# Nanobody variants against a Bacillota DUF1273 domain-containing protein

Target, the DUF1273 domain-containing protein or one domain of it: MRKTCALTGHRELSPDFDKNTLYDRLEEMIRSGCDRFLCGMAAGFDLAALECLVDLREKYRITLVACVPYLGQERGFPEPEKERYRRLMGMCDEKVILAGRYEAGCLLLRNRYMAVRADVVLAYCERGHGGTAYTVRYAQQHGVPVEFVKFHQKKED

Starting nanobody and initial template, numbered sequentially along the chain: EVQLVESGGGQVETGGSLRLSCQASGSKEPPYLRAWFRQRPGKEREFVATIIIVFDIPTYGSSVKGRFTISRDNAKSTVYLQMNSLKPEDTAVYYCYADWKRFSSWGQGTQVTVSS

The two are predicted to dock like this:
């Protein structure tokens, strides 16, 4: 059965973050039936995952959907991240714009929208608080399975 | 097959009003989000208004806020764009958009022309 996967994760990546591990995890999601990926386009995890998915598009037929919380989301990004954002936005197949300008609560609203559209959430979540933790709890409360990606290879030793 | 059909476009004088409609057919389930975009002559398609159906939340582009209102009638699978205080700059082809669980869809567009 074809599935929609929503991506959620922290904007700051831990030192243990490994893009190759993320690539492999996303390929795993594709092979398990995910062919449509929802990305909130935030700095950090979102853009890194989207880069992996763009690369995976060379091997798989998948749809990349940008879920934009408000027009001008990238304005507050550092300059290298603004360029990264624009390039990746141009590579998405679909764009969902949730607000015309910043409004209080729009980031959480985008996260809730993504969760209710998803068959599964892939989460990079190392904390019990913040927007990512909220999104994980929201998905679970609404019967949407949550799977995690982890980068702490040293603790398995 | 899902189809989105816009209606209600036409010519109107500056300061006038029009109401656009967009009816969805071919799906048993409602979309998660409905929106209006427009393409002015020589410009890229731009955001006009969105209503997040699942949460009942409307949002607007800054150039139309206060003048345009998006609304919906779920029983008729229809969204509306009430356009008041129209200006020549509002002249464009207006497109409706819907985001469903597995796909998104666009209408064919309807012309709005605002004369001086």
């Amino acid at each position: 059965m074809r599935k929609t996967c929503a991506l959620t994760g922290h904007r700051e990546l831990s030192p243990d973050f490994d893009k190759n591990t993320l690539y492999d995890r996303l390929e795993e999601m594709i092979r398990s039936g995910c062919d449509r990926f929802l990305c909130g386009m935030a700095a950090g995890f979102d853009l890194a995952a989207l880069e992996c998915l763009v690369d995976l598009r060379e091997k798989y037929r998948i749809t990349l959907v940008a879920c934009v919380p408000y027009l001008g989301q990238e304005r507050g990004f550092p300059e290298p991240e603004k360029e990264r954002y624009r390039r990746l936005m141009g590579m998405c197949d679909e764009k969902v714009i949730l607000a015309g300008r910043y409004e209080a609560g729009c980031l959480l609203l985008r996260n809730r929208y993504m969760a209710v559209r998803a068959d599964v959430v892939l989460a990079y979540c190392e904390r019990g608080h913040g927007g990512t933790a909220y999104t994980v709890r929201y998905a679970q409360q609404h019967g949407v399975p949550v799977e995690f990606v982890k980068f702490h290879q040293k603790k398995e030793d | 097959e899902v189809q989105l059909v816009e209606s209600g476009g036409g010519q109107v004088e500056t300061g006038g009003s029009l109401r656009l409609s967009c009816q969805a057919s071919g799906s048993k389930e409602p979309p998660y989000l409905r929106a209006w975009f427009r393409q002015r002559p020589g410009k890229e398609r731009e955001f006009v208004a969105t209503i997040i159906i699942v949460f009942d939340i409307p949002t607007y582009g800054s150039s139309v806020k206060g003048r345009f209102t998006i609304s919906r009638d779920n029983a008729k699978s229809t969204v509306y764009l009430q356009m008041n205080s129209l200006k020549p700059e509002d002249t464009a082809v207006y497109y409706c958009y819907a985001d469903w669980k597995r796909f998104s869809s666009w209408g064919q567009g309807t012309q709005v022309t605002v004369s001086s």

All structures and outcomes here were computed, and no binding was measured.

## Arg102 to Ser

Mutating Arg102 to Ser in the nanobody's CDR3 was predicted to destabilize the complex severely. The arginine had lain against target Arg2, hydrogen-bonded to Thr4 and, through backbone, Arg36, and formed a salt bridge with Asp35. Serine lacks that reach and charge, and the variant could not be placed reliably.

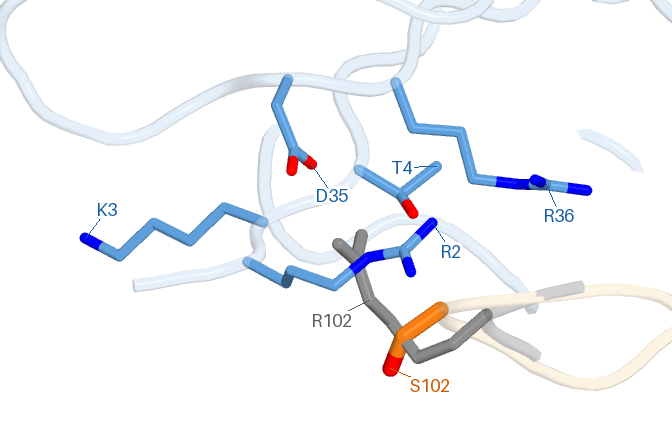
Arg102 to Ser near target Arg2, Thr4, Asp35 and Arg36, with the old side chain gray, the new one orange and target residues blue. These views use one predicted model apiece and draw its polar contacts as dashes; the description keeps to bonds found in a majority of the models.

## Phe55 to Met

Changing Phe55 to Met in CDR2 was also predicted to be strongly destabilizing. The ring had covered Leu109, Arg112, Tyr113 and Val116 on a target helix, whereas methionine reached only Leu109 and Arg112. This patch appeared to need a broad side chain as well as a hydrophobic one.

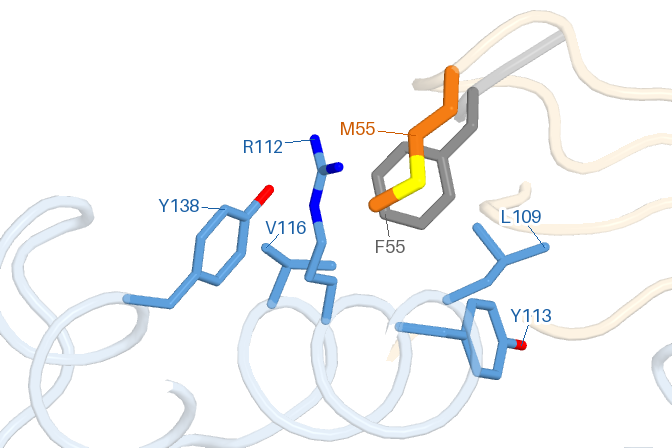
Phe55 to Met beside target Leu109, Arg112, Tyr113 and Val116.

## Ile52 to Phe and Phe55 to Thr

Together, Ile52 to Phe and Phe55 to Thr greatly destabilized the predicted complex. No dependable binding arrangement emerged. Ile52 had nestled against target Leu98, Leu109 and Tyr113, so crowding there or the loss of the Phe55 ring could have been responsible.

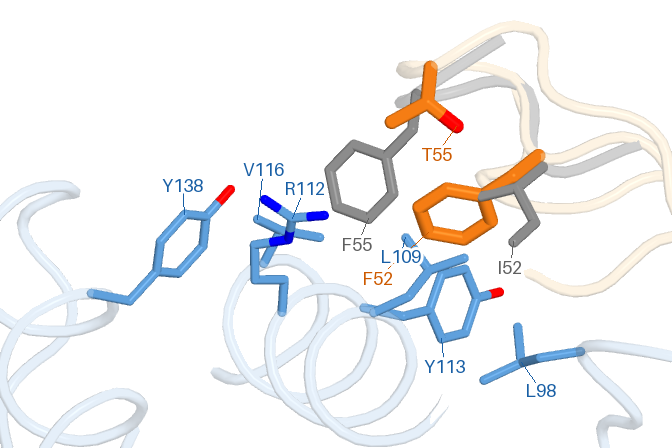
Ile52 to Phe and Phe55 to Thr, laid onto the template's pose near target Leu98, Leu109 and Tyr113.

## Lys28 to Thr and Tyr32 to Gly

The CDR1 mutations Lys28 to Thr and Tyr32 to Gly were predicted to stabilize the complex, and this variant became the template. Position 28 made no lasting contact either way. Tyrosine had rested on target Tyr113, Val116 and Arg117, while glycine only grazed Tyr113 and Arg117. The binder's Asp99 switched its salt bridge from target Arg117 to Arg36 and gained a backbone hydrogen bond with Arg117. Removing bulk may have let CDR3 settle, although neither mutation was tried alone.

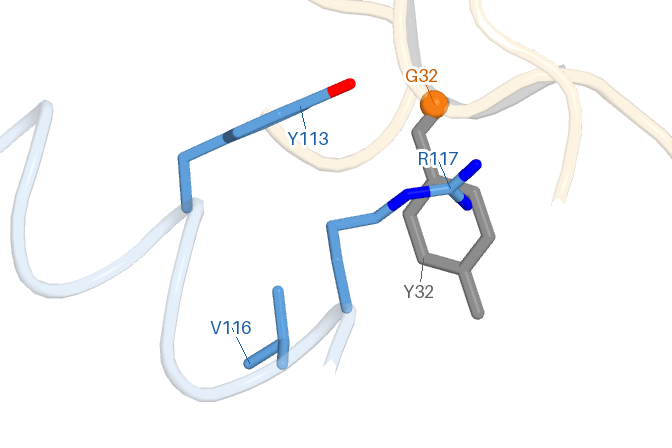
Tyr32 to Gly beside target Tyr113, Val116 and Arg117.

## Tyr97 to Gln

Replacing Tyr97 with Gln in CDR3 stabilized the modelled complex and was carried forward. Tyrosine had merely brushed target Lys95 and Val96, but glutamine hydrogen-bonded to the Lys95 backbone. A flexible amide plausibly suited this strand's exposed backbone better. The binder's Thr59 also moved its hydrogen bond from the backbone of target Leu98 to that of Gly100.

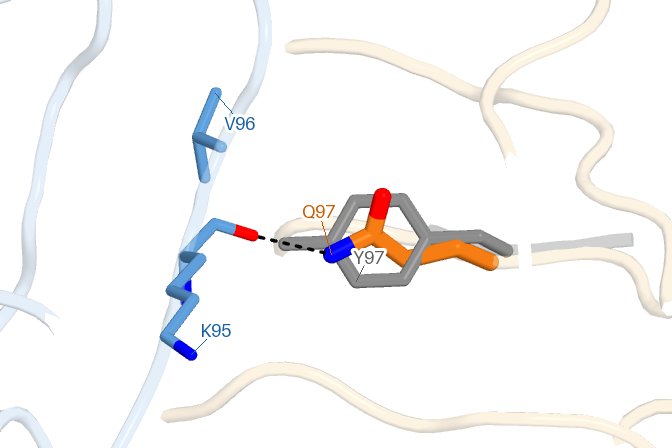
Tyr97 to Gln beside target Lys95 and Val96.

## Val54 to Ile and Asp99 to Asn

Val54 to Ile in CDR2, combined with Asp99 to Asn in CDR3, was predicted to destabilize the complex. Isoleucine kept valine's contact with target Tyr113. Asparagine preserved the hydrogen bonds to target Tyr113 and Arg117 but lost the Arg36 salt bridge, which may have outweighed any relief from repulsion by target Glu94.

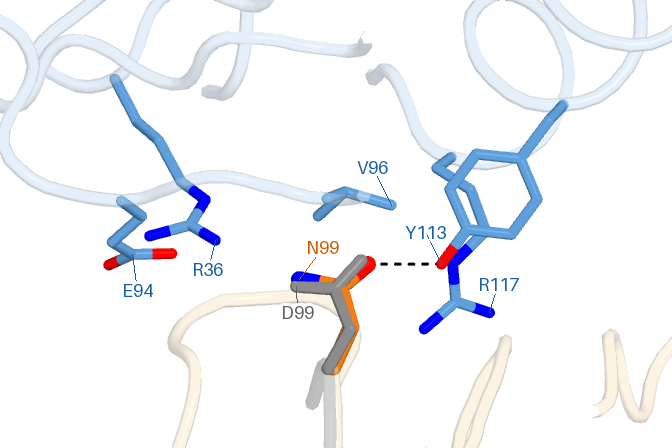
Asp99 to Asn among target Arg36, Glu94, Tyr113 and Arg117.

## Thr50 to Leu and Asp99 to Gln

With Thr50 to Leu in CDR2 and Asp99 to Gln, the predicted destabilization was large. The variant had no trustworthy placement. Leucine could not supply threonine's hydroxyl bond to the backbone of target Ile97, and glutamine had no charge to pair with target Arg36; either could have mattered.

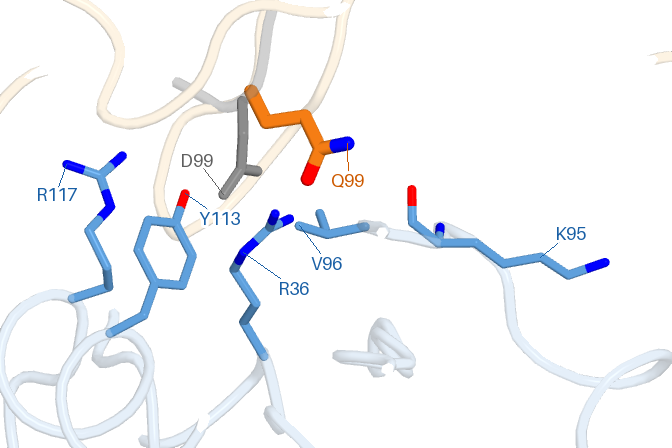
Asp99 to Gln, laid onto the template's pose near target Arg36, Tyr113 and Arg117.

## Gly32 to Tyr and Arg102 to Gly

Gly32 to Tyr with Arg102 to Gly was predicted to destabilize the complex sharply. Tyrosine regained its contacts on the target helix, but Gly102 only skimmed target Thr4 and Arg36, and the Asp35 salt bridge disappeared. This agreed with the serine result, though the restored tyrosine may have contributed.

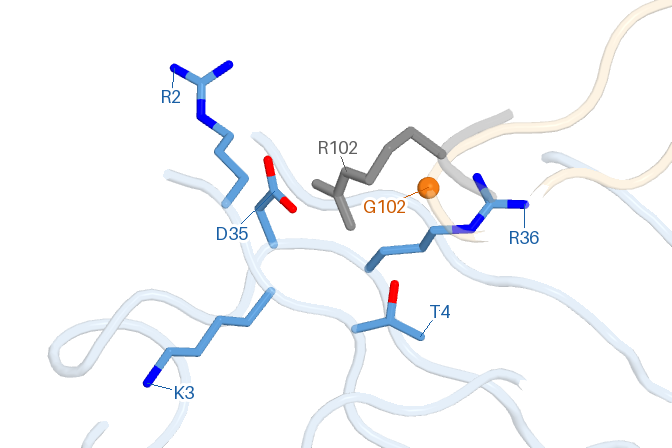
Arg102 to Gly near target Arg2, Thr4, Asp35 and Arg36.

## Gln97 to Tyr and Trp100 to Gly

Reverting Gln97 to Tyr while mutating Trp100 to Gly left the computed complex far less stable. Its geometry became uncertain. The reversion removed the amide that bonded to target Lys95. Trp100 had engaged target Arg117 through a backbone hydrogen bond, which glycine could also make, so any cost there might have come from a looser CDR3.

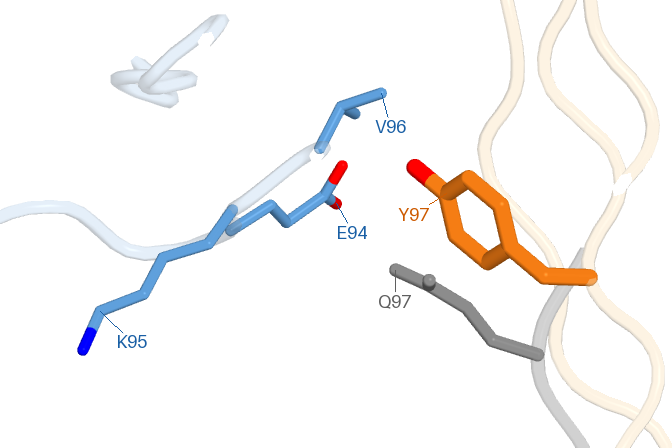
Gln97 to Tyr beside target Glu94, Lys95 and Val96.

## Glu29 to Phe and Thr59 to Ser

Pairing Glu29 to Phe in CDR1 with Thr59 to Ser in CDR2 was predicted to destabilize the complex heavily. Position 29 had no steady partner before or after. Serine kept threonine's contacts with target Ala99 and Gly100 and added a hydrogen bond to Glu103. However, the binder's Asp99 lost its links to target Arg36 and Arg117, and its Thr50 lost the bond to target Ile97.

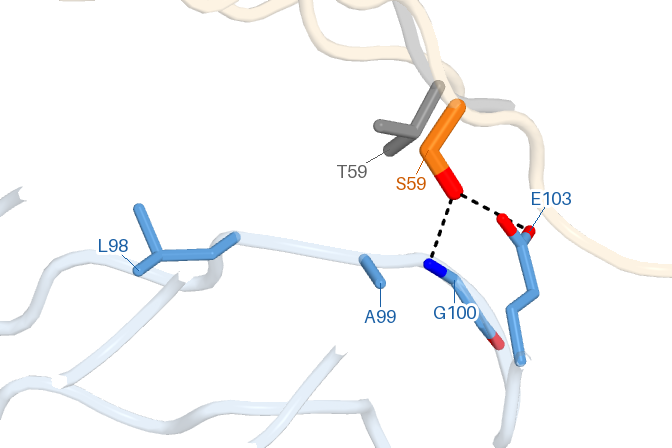
Thr59 to Ser beside target Ala99, Gly100 and Glu103.

## Pro30 to Thr and Gly32 to Leu

Pro30 to Thr plus Gly32 to Leu brought strong predicted destabilization. Threonine lost proline's faint contact with target Arg117, while leucine pressed against Tyr113 and Arg117. The binder's Asp99 again traded its backbone bond with Arg117 for a salt bridge. Added bulk or the loss of proline's rigidity could have disturbed the fit.

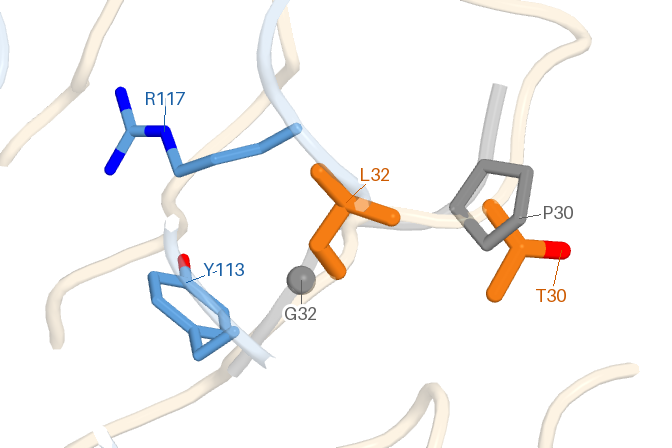
Pro30 to Thr and Gly32 to Leu near target Tyr113 and Arg117.

## Glu29 to Phe

On its own, Glu29 to Phe was predicted to destabilize the complex severely, enough to account for the earlier result with Ser59. Neither residue held a target contact, so the effect was presumably indirect. The binder's Asp99 and Trp100 lost backbone bonds with target Arg117, and its Lys101 lost a salt bridge with target Asp119.

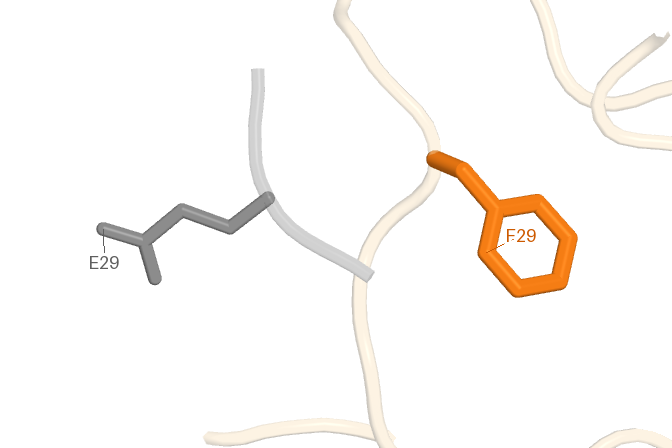
Glu29 to Phe, with the old binder laid onto the new pose and no target residue close enough to draw.

## Lys101 to Met

Swapping Lys101 for Met in CDR3 greatly destabilized the modelled complex. Methionine leaned on target Arg117 but could not replace lysine's salt bridge to Asp119, suggesting that positive charge mattered more here than hydrophobic contact.

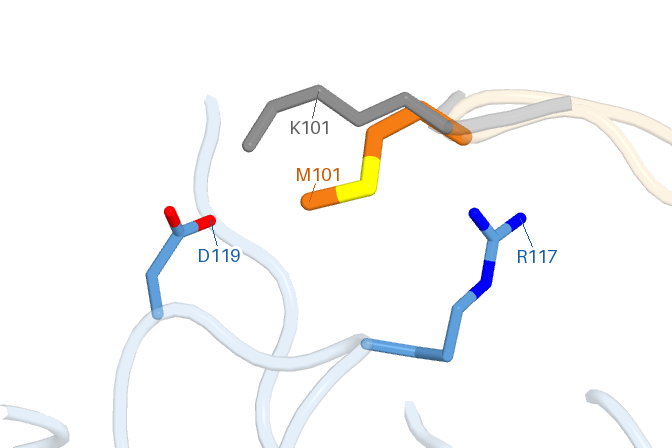
Lys101 to Met beside target Arg117 and Asp119.

## Gly32 to Ala

Gly32 to Ala was predicted to destabilize the complex. The added methyl group made firmer contact with target Tyr113 and Arg117, and the binder's Asp99 gained a salt bridge to Arg117, but the pairing of binder Lys101 with target Asp119 broke. Glycine's small size or backbone freedom therefore seemed valuable in itself.

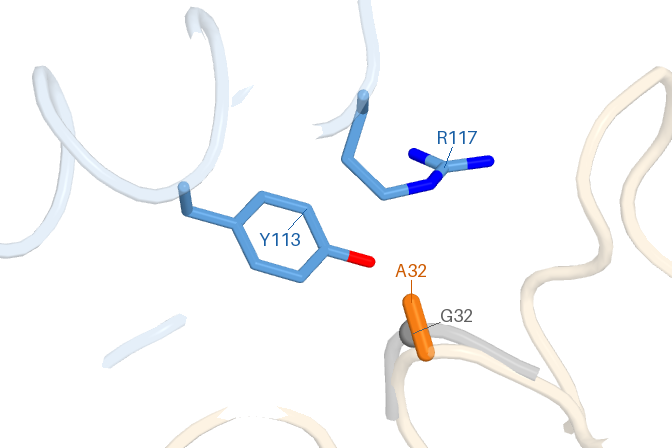
Gly32 to Ala beside target Tyr113 and Arg117.

## Val54 to Ile and Thr59 to Ser

Combining Val54 to Ile with Thr59 to Ser was predicted to stabilize the complex, giving a new template. Isoleucine extended from target Tyr113 to Arg117, and serine retained the contacts with target Ala99 and Gly100. The binder's Leu33 and Thr50 settled against target Leu98, and its Phe47 against Ala99, although Thr50 lost its bond to Ile97. Closer packing may explain the gain, which could not be assigned to either mutation. Both had previously appeared in less stable variants, alongside other mutations.

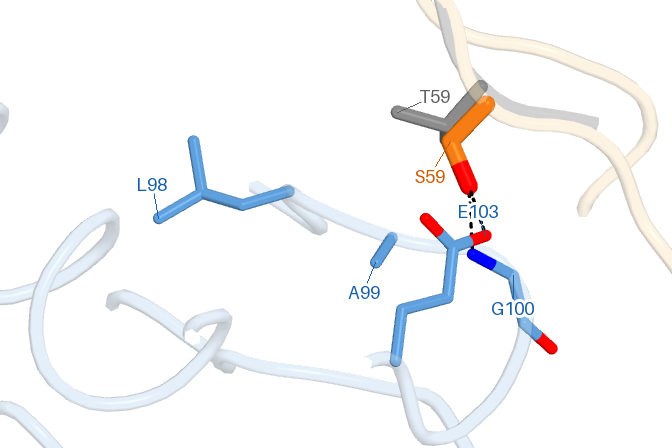
Thr59 to Ser beside target Leu98, Ala99, Gly100 and Glu103.

## Gly32 to Ser and Ser59 to Asp

Gly32 to Ser together with Ser59 to Asp destabilized the predicted complex. Ser32 sat against target Tyr113 and Arg117, and the binder's Asp99 lost its backbone bond with Arg117. Asp59 kept serine's contacts but placed a negative charge near target Glu103. Crowding and repulsion were both plausible causes.

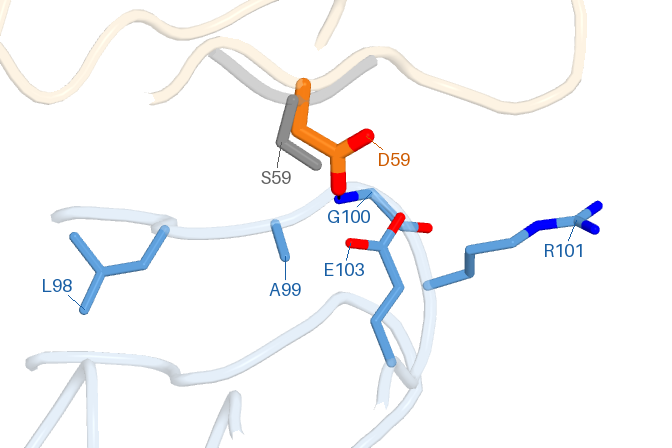
Ser59 to Asp beside target Ala99, Gly100, Arg101 and Glu103.

## Leu33 to Phe and Lys101 to Thr

Leu33 to Phe in CDR1, made with Lys101 to Thr, was predicted to be strongly destabilizing. Phenylalanine kept leucine's contacts with target Val96 and Tyr113 but lost Leu98, perhaps fitting the site poorly. Threonine gave up lysine's charge and its contact with target Asp119, although that contact was only faint in this template.

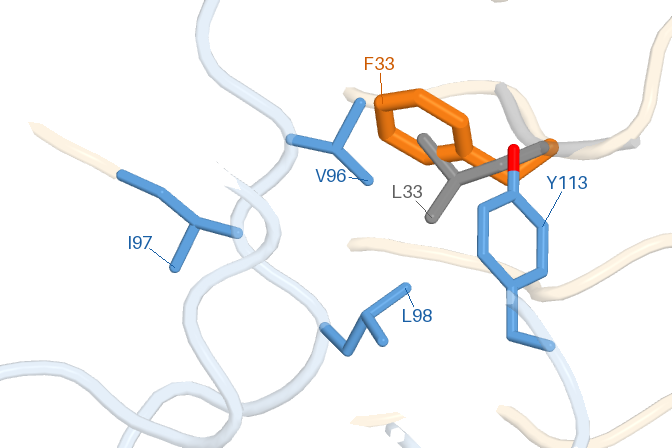
Leu33 to Phe among target Val96, Leu98 and Tyr113.

## Asp99 to Glu and Ser104 to Gly

The CDR3 mutations Asp99 to Glu and Ser104 to Gly left predicted stability essentially unchanged, and the template was retained. Glutamate kept the salt bridge to target Arg36 but lost the Tyr113 hydrogen bond. Glycine preserved the backbone bond with target Glu94 while losing serine's packing there. Set beside the asparagine and glutamine variants, this suggested that charge mattered more than length at position 99.

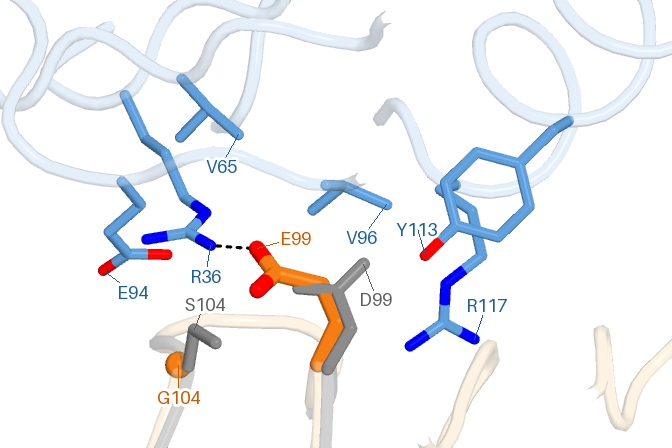
Asp99 to Glu and Ser104 to Gly near target Arg36, Glu94, Tyr113 and Arg117.

## The resulting design and the target's preferences

The best design carried Lys28 to Thr, Tyr32 to Gly, Val54 to Ile, Thr59 to Ser and Tyr97 to Gln. Its interface was confidently modelled, and its complex was predicted to be far more stable than the starting one.

Final sequence: EVQLVESGGGQVETGGSLRLSCQASGSTEPPGLRAWFRQRPGKEREFVATIIIIFDIPSYGSSVKGRFTISRDNAKSTVYLQMNSLKPEDTAVYYCQADWKRFSSWGQGTQVTVSS

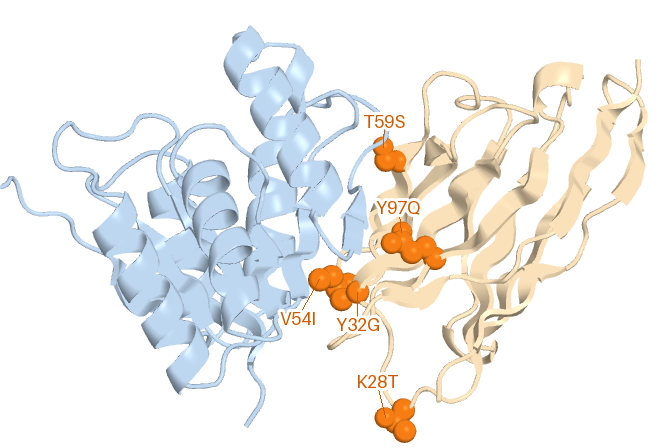
The whole final complex, with the target pale blue, the binder pale orange and side chains that differ from the start as orange spheres.

The predictions favored hydrophobic cover over target Val96 to Ala99 and the helix bearing Leu109 and Tyr113. The binder supplied this with a broad ring at Phe55, aliphatic side chains at Leu33, Ile52, Ile54 and Ile57, and framework Phe37 and Phe47. Neutral polar side chains suited the target's exposed backbone, with binder Gln97 meeting Lys95 and binder Ser59 meeting Gly100.

In CDR3, the predictions favored arginine at 102 for target Asp35 and Thr4, an acidic residue at 99 for target Arg36, and lysine at 101 near target Asp119. They disfavored removing those charges, putting any tested side chain in place of binder Gly32, and introducing phenylalanine at binder position 29, even though it made no steady contact. An acid at 59 and a ring at 33 or 52 were also suspect, but each was tried only alongside another mutation.